Changing a nanobody's interface with a TrpR-like protein

The target was the TrpR-like protein YerC/YecD from the Terrabacteria group: MTSKLNDENIEFLYDAILELRDKEECYKFFEDLCTINELKSISQRIVVARMLTEKNVYSDIVAATGASTATISRVNRSLSYGAGGYDEIFKRLNEKKREK

The starting binder was this nanobody, numbered sequentially along its chain: DVQLQASGGGSVQAGGSLRLSCVASQNISNFFSMGWYRQVPGSQRERVALIVLGRIIYAGSVEGRFTISRDNAKNSIYLQMNNLKPEDSAVYYCRAGENKVYWGQGTQVTVSS

This is the structural model for those sequences.
């Protein structure tokens, strides 16, 4: 079971993220918050998730992202059994692009 | 929904060149991915060239001979196919990814020896 302190810290992180207004603020915040490797890992997972929703085979995902098959499998499980966070955000991203 | 119109297929002698075009019904800068796949009868479609964000991946068998490019003003992508071989004969499909995957109708490429 996650400790009470870990839950409170995670909630504060979400509060901070929700204050970001544009890409410039995201760039500054995540550059301060993350090591370059942490940011690369997180960004890789999002691209993997999107390629999986587009039905790309694992070998093409490896070629495009450099992700390990273990990472791809973990992301695939999150798409299949997770909270639906990828799907909801990808939908919103598509809607914003079509409006412009 | 996204509509894709592929064209530019035809017959050519080995060593020749063809240029495939794919016109999208909306701004291609909005797509996460866009590219070309090909299929011979009895086989699965396979990736020929795919743009994912800013990165291009080619099938090993076409690298150095085929070039994918974009023209955002015309909502089009192209596949320049040089030094064609009989093994390149297939139906070529344009593909676009915008969370969902959209396919164009195929265009036949036939390379005679």
């Amino acid at each position: 079971m996650t400790s009470k302190l870990n839950d409170e810290n995670i909630e504060f992180l979400y509060d901070a993220i929700l204050e970001l207004r544009d890409k410039e603020e995201c760039y500054k915040f995540f550059e301060d918050l993350c090591t370059i490797n942490e940011l690369k890992s997180i960004s890789q997972r999002i691209v993997v998730a999107r390629m999986l929703t587009e039905k790309n085979v694992y070998s093409d995902i490896v070629a495009a992202t450099g992700a390990s098959t273990a990472t791809i499998s973990r992301v695939n499980r999150s798409l299949s059994y997770g909270a639906g966070g990828y799907d909801e955000i990808f939908k919103r991203l598509n809607e914003k692009k079509r409006e412009k | 929904d996204v509509q894709l119109q592929a064209s530019g297929g035809g017959s050519v002698q080995a060593g020749g060149s063809l240029r495939l075009s794919c016109v999208a019904s909306q701004n291609i800068s909005n797509f996460f991915s866009m590219g070309w796949y090909r299929q011979v009868p009895g086989s699965q479609r396979e990736r020929v060239a795919l743009i994912v964000l800013g990165r291009i991946i080619y099938a090993g068998s076409v690298e150095g001979r085929f070039t994918i490019s974009r023209d955002n003003a015309k909502n089009s992508i192209y596949l320049q196919m040089n030094n064609l071989k009989p093994e390149d004969s297939a139906v070529y499909y344009c593909r676009a990814g915008e969370n969902k995957v959209y396919w164009g109708q195929g265009t036949q490429v036939t390379v005679s020896s």

All structures and binding changes were computed predictions, not laboratory measurements.

Round 1 tried R55K+G97Y+N99R in the binder. R55, in CDR2, hydrogen-bonded to the backbone of target A63 and A64. In CDR3, G97 grazed target E54, and N99 brushed a patch including target R50, E54 and N94. The variant underperformed the start by a wide margin in silico and could not be placed reliably on the target, leaving the cause open.

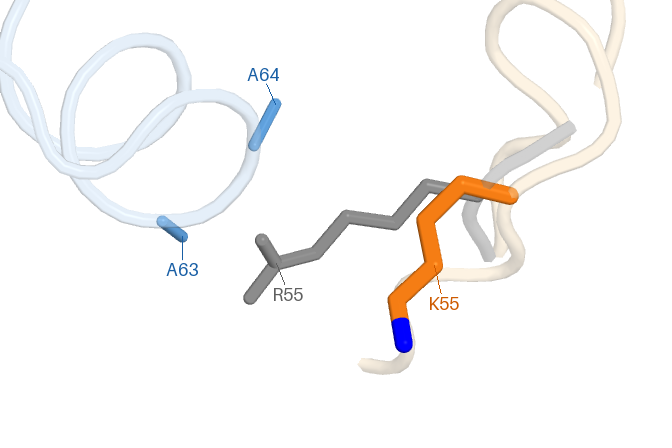
R55K near target A63 and A64, with the old side chain gray, the new one orange and target residues blue. These views use one predicted model apiece and draw its polar contacts as dashes; some don't hold up in repeat predictions, and the text doesn't count them.

Round 2 combined S33I+R55V+I57G. Binder S33, in CDR1, hydrogen-bonded to target E54, while R55 and I57 together covered target D60, A63 and A64. This was expected to be a much weaker binder, and its position was uncertain. Removing hydrogen-bonding groups along with a packing side chain may have loosened both loops.

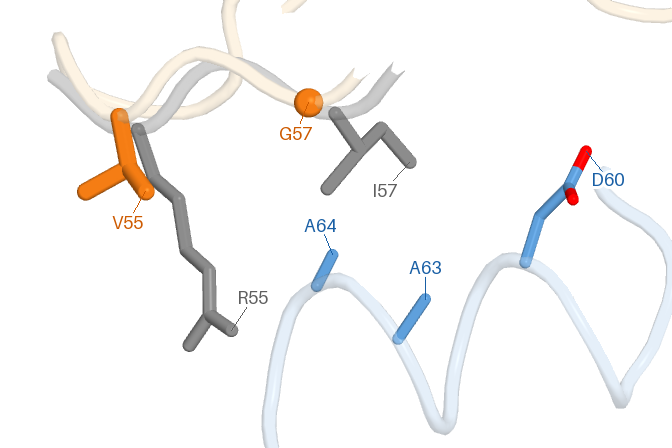
I57G and R55V beside target D60, A63 and A64.

In round 3, F32Y+N99Y replaced the CDR1 ring that rested against target R50, M51 and E54, along with the lightly engaged binder N99. The pair was expected to hurt badly. No dependable complex emerged, although an added hydroxyl or a bulkier CDR3 could plausibly have crowded this target helix.

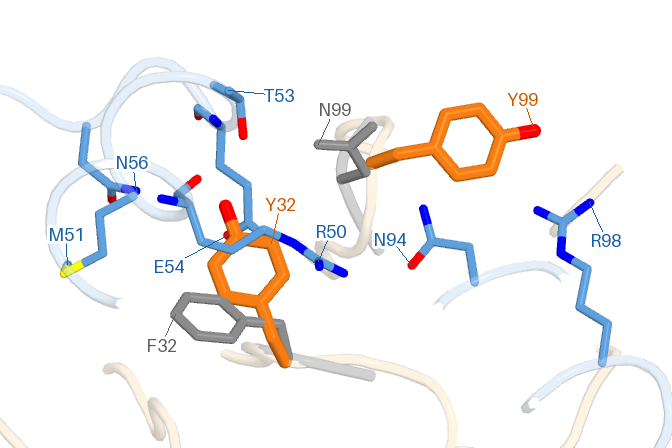
F32Y and N99Y among target R50, M51, E54 and N94.

Round 4 made G97T+E98L in CDR3. G97 lay beside target E54, and E98 leaned on target N94 and formed a salt bridge with target R98. The design greatly underperformed in silico, without a well-defined binding mode. Leucine cannot form that salt bridge, and the branched threonine may have restricted the loop.

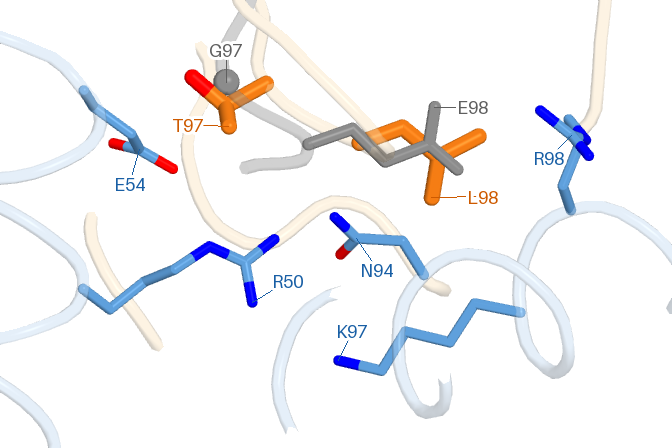
E98L and G97T with target R50, E54, N94, K97 and R98.

Round 5 altered CDR2 with L50Y+L53F+I57A. L50 and L53 only skimmed target N56 and V47, respectively, whereas I57 sat against target D60, A63 and A64. A far weaker binder was expected. Its placement was unresolved, but the larger rings apparently did not make up for trimming position 57.

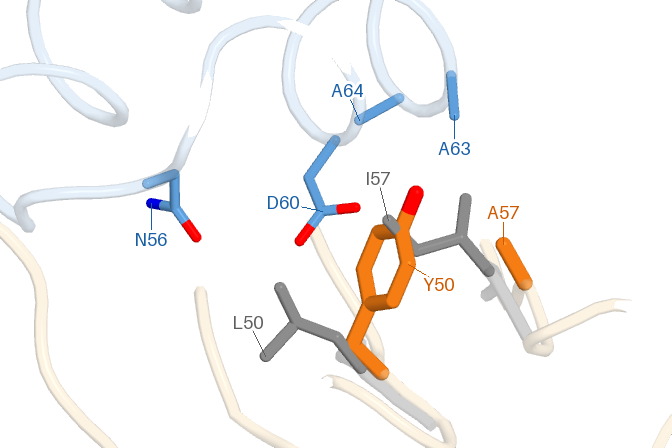
I57A and L50Y near target N56, D60, A63 and A64.

Round 6, S33G+G97L, changed the serine that hydrogen-bonded to target E54 and the glycine that grazed it. These changes were expected to hurt severely and yielded no trustworthy contacts. The missing hydroxyl, the added bulk or both could have been responsible.

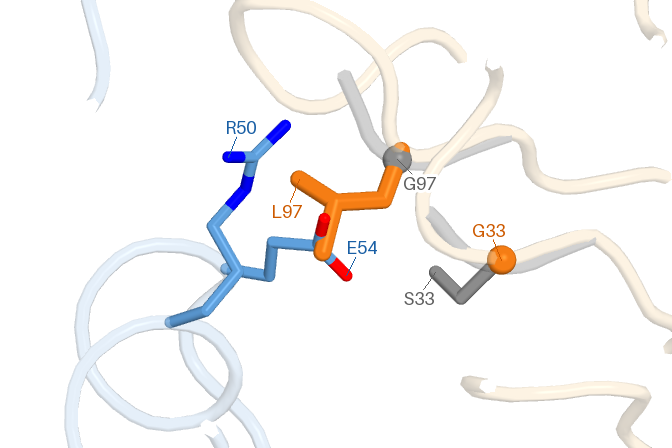
G97L and S33G beside target R50 and E54.

Round 7 introduced R95Y+N99A. R95, in CDR3, hydrogen-bonded to the backbone of target E54, while N99 made only glancing contacts. The variant heavily underperformed in silico and had no clear docking position. Tyrosine may have been unable to reproduce arginine's flexible reach to the backbone.

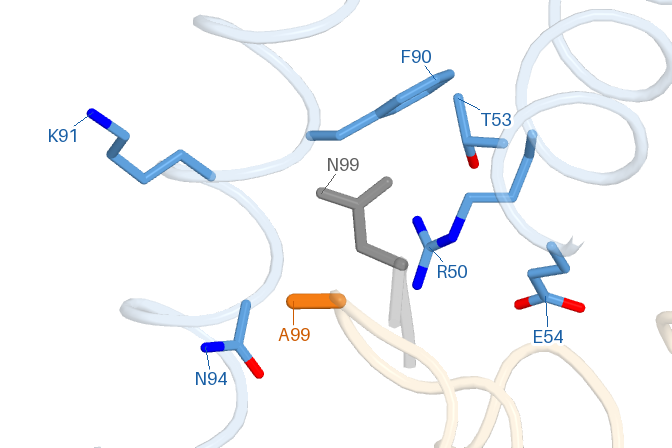
N99A among target R50, T53, E54, F90, K91 and N94.

Round 8, still working from the starting design, tried G54E+I57V in CDR2. Binder G54 had no lasting target contact, and I57 lay against target D60, A63 and A64. This was expected to be a much stronger binder and became the parent sequence. V57 still met target A63 and A64 but no longer D60, which gained a hydrogen bond from framework Y37. The backbone of binder N99 also bonded to target E54. The smaller valine may have let the framework settle closer, but the new glutamate, despite lacking a steady contact, could have contributed indirectly.

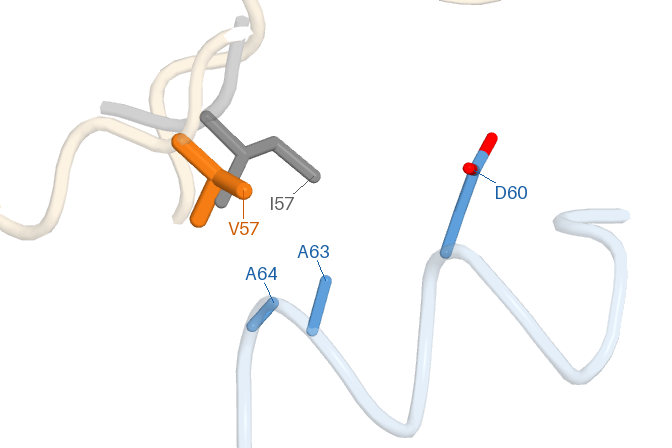
I57V beside target D60, A63 and A64.

Round 9 applied G97S+E98R to the new parent sequence. Binder G97 grazed target E54, and E98 made a backbone hydrogen bond to target N94 and a salt bridge with target R98. The pair was expected to hurt greatly. The serine bonded to target E54, and the arginine lay against target K97, its backbone bonding to target R50. However, the salt bridge disappeared, as did the hydrogen bonds from binder S33, Y37 and N99. The new contacts seemed to displace a more useful network.

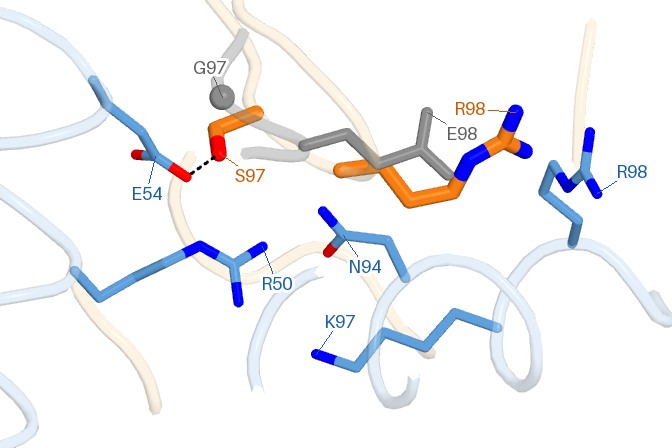
E98R and G97S with target R50, E54, N94, K97 and R98.

Round 10 tested R55K+N99G+V101P. Binder R55 rested on target A64 and bonded to its backbone. N99 leaned on target R50 and bonded through its own backbone to target E54, which V101 only brushed. The variant outperformed the parent sequence in silico and replaced it. The lysine kept the A64 contacts, P101 nestled against target E54 and K55, and the backbones of both E98 and G99 now bonded to target E54. Glycine's freedom and proline's rigidity may together have shaped CDR3 around that glutamate, though no change was tested alone.

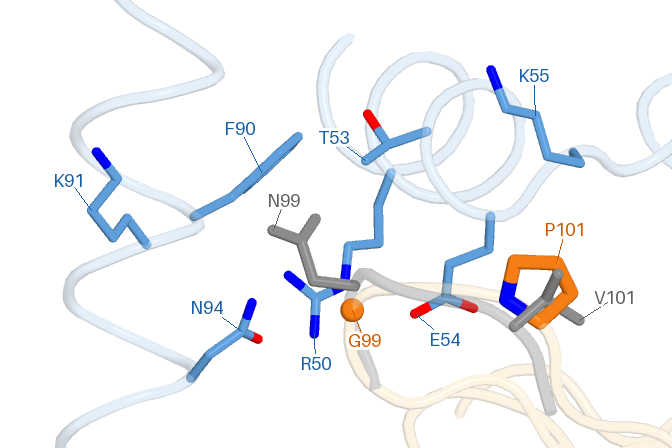
N99G and V101P near target R50, E54, K55 and N94.

Round 11 made N30D+K55R+G99N, the last two being reversions. N30, in CDR1, lay against target K97 with a backbone hydrogen bond, binder K55 held target A64, and G99 bonded to target E54. The result was expected to be a weaker binder. N99 bonded to target R50 instead, and E98 regained its salt bridge, but D30 scarcely reached target K97 and F32 lost target M51. Poorer CDR1 packing perhaps outweighed the polar gains.

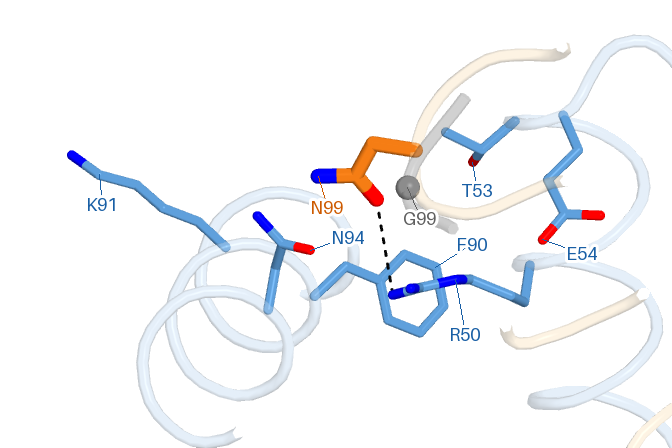
G99N among target R50, T53, E54, F90, K91 and N94.

Round 12 brought F31S+F32L+G99S. Binder F31 had no stable contact, F32 covered target R50, M51 and E54, and G99 bonded to that glutamate. The design underperformed in silico. L32 packed only against target R50, though its backbone bonded to target E54, and S31 and S99 made faint contacts. Binder N30 and S33 gained hydrogen bonds, yet E98 and P101 lost their hold on target E54, suggesting that the interface had shifted at CDR3's expense.

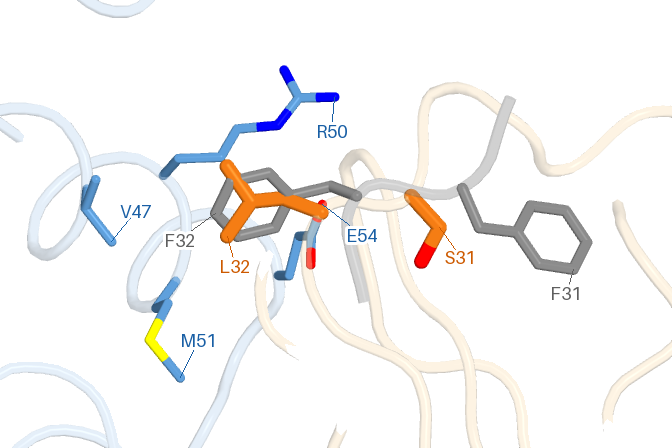
F32L and F31S beside target V47, R50, M51 and E54.

In round 13 came K55Q+K100Y+P101D. Binder K55 bonded to the backbone of target A64, K100 skimmed target E54, and P101 sat against target E54 and K55. The combination was expected to hurt. Y100 and D101 kept similar contacts, but Q55 only grazed target A64. The lost hydrogen bond was one plausible cost, and an acid beside target E54 was another.

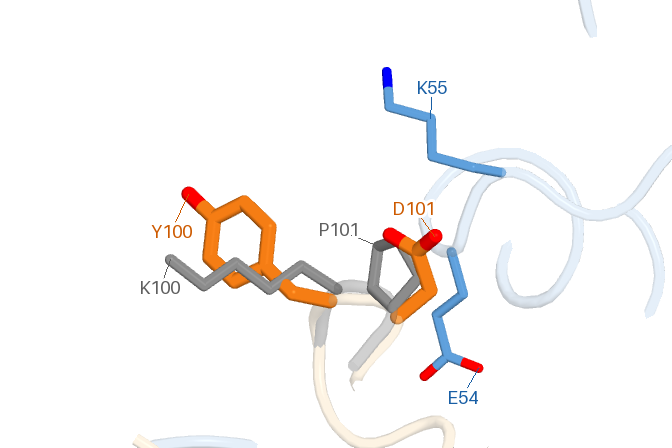
P101D and K100Y near target E54 and K55.

Round 14 tried F31W+G97D+P101L. Binder F31 lacked a steady partner, G97 bordered target E54, and P101 rested on target E54 and K55. In silico, the variant underperformed markedly. W31 and L101 made only light contact. D97 formed a salt bridge with target R50 but pressed against the like-charged target E54, which lost its bonds from the E98 and G99 backbones. Repulsion probably helped to displace the loop.

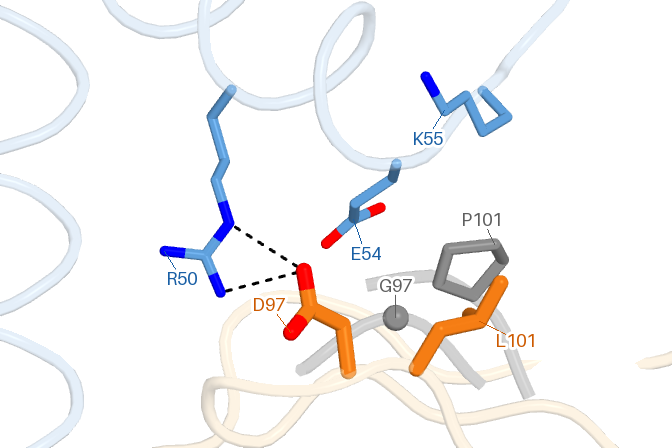
G97D and P101L with target R50, E54 and K55.

Round 15, F32L+G99V, replaced the binder's ring over target R50, M51 and E54 and the glycine whose backbone bonded to that glutamate. This was expected to be a far weaker binder, with no reliable placement. Branched valine may have suited the CDR3 turn poorly, compounding the loss of the ring.

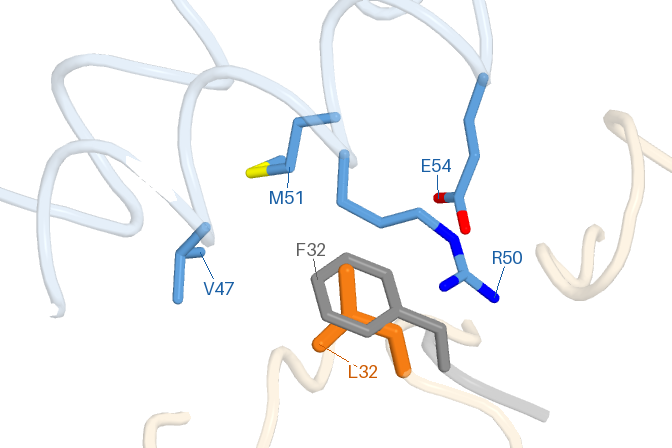
F32L near target V47, R50, M51 and E54.

Round 16 used F32L+P101I, changing the same ring and the proline lying against target E54 and K55. It underperformed severely in silico, and its contacts were unresolved. Both replacements were hydrophobic, so shape probably mattered at one or both sites.

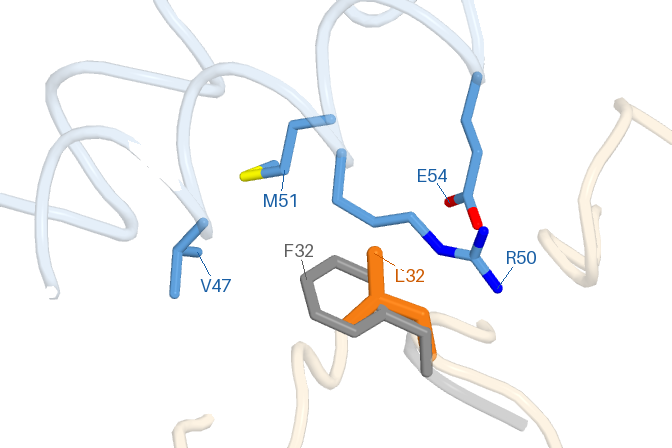
F32L with target V47, R50, M51 and E54.

Round 17 combined F32H+R95K. Binder F32 covered the patch around target M51, while R95 hydrogen-bonded to target N56 and the backbone of target E54. The changes were expected to hurt greatly and gave no convincing complex. Histidine is more polar than phenylalanine, and lysine lacks arginine's forked head, so either could have weakened an anchor.

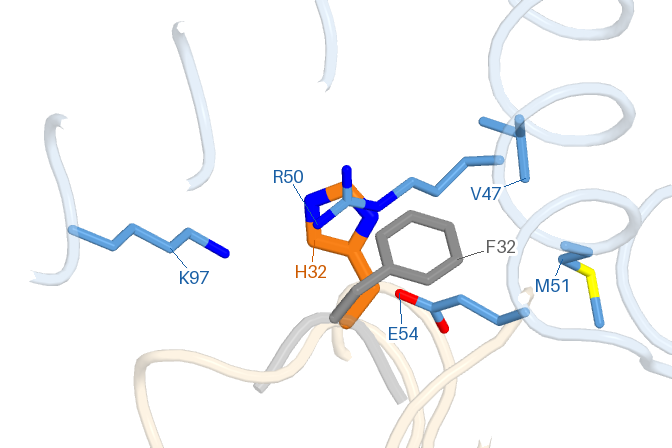
F32H among target V47, R50, M51, E54 and K97.

Round 18 made V52I+G97Y+P101N. V52, in CDR2, fitted against target M51 and A64, G97 grazed target E54, and P101 met target E54 and K55. A much weaker binder was expected. Its position was too uncertain for contacts to explain why, although crowding was a possibility.

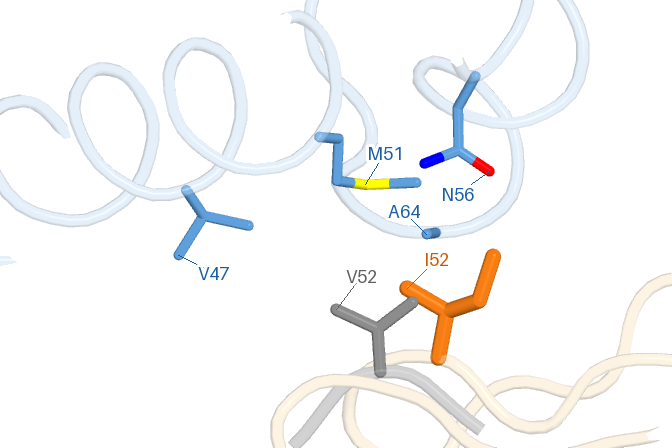
V52I beside target V47, M51, N56 and A64.

The best design was the parent sequence from round 10, carrying G54E+R55K+I57V+N99G+V101P. It had a confidently predicted interface and far outperformed the start in silico: DVQLQASGGGSVQAGGSLRLSCVASQNISNFFSMGWYRQVPGSQRERVALIVLEKIVYAGSVEGRFTISRDNAKNSIYLQMNNLKPEDSAVYYCRAGEGKPYWGQGTQVTVSS

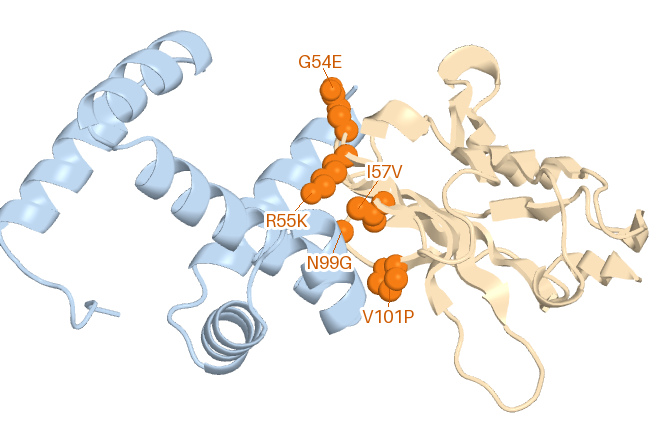
The final complex, with the target pale blue, the binder pale orange and side chains that differ from the start as orange spheres.

The predictions favored a binder that surrounded target E54. That meant a small hydroxyl at binder position 33, an arginine at 95 that also reached target N56, and backbone hydrogen bonds from E98 and G99, with proline packed alongside at 101. Nonpolar contact came from phenylalanine at 32 over target R50 and M51, and compact valines at 52 and 57 against target M51, A63 and A64. Elsewhere, binder N30 met target K97, a long basic side chain at 55 bonded to the backbone of target A64, and framework Y37 and R47 held target D60.

The predictions disfavored every variant that replaced binder G97, F32, S33, R95 or E98, or cut position 57 down to alanine or glycine. Those changes always came with others, so the individual costs remained inferences. The pattern argued for keeping position 97 free of a side chain, avoiding added acids next to target E54, and judging each new hydrogen bond or salt bridge by the contacts it displaced.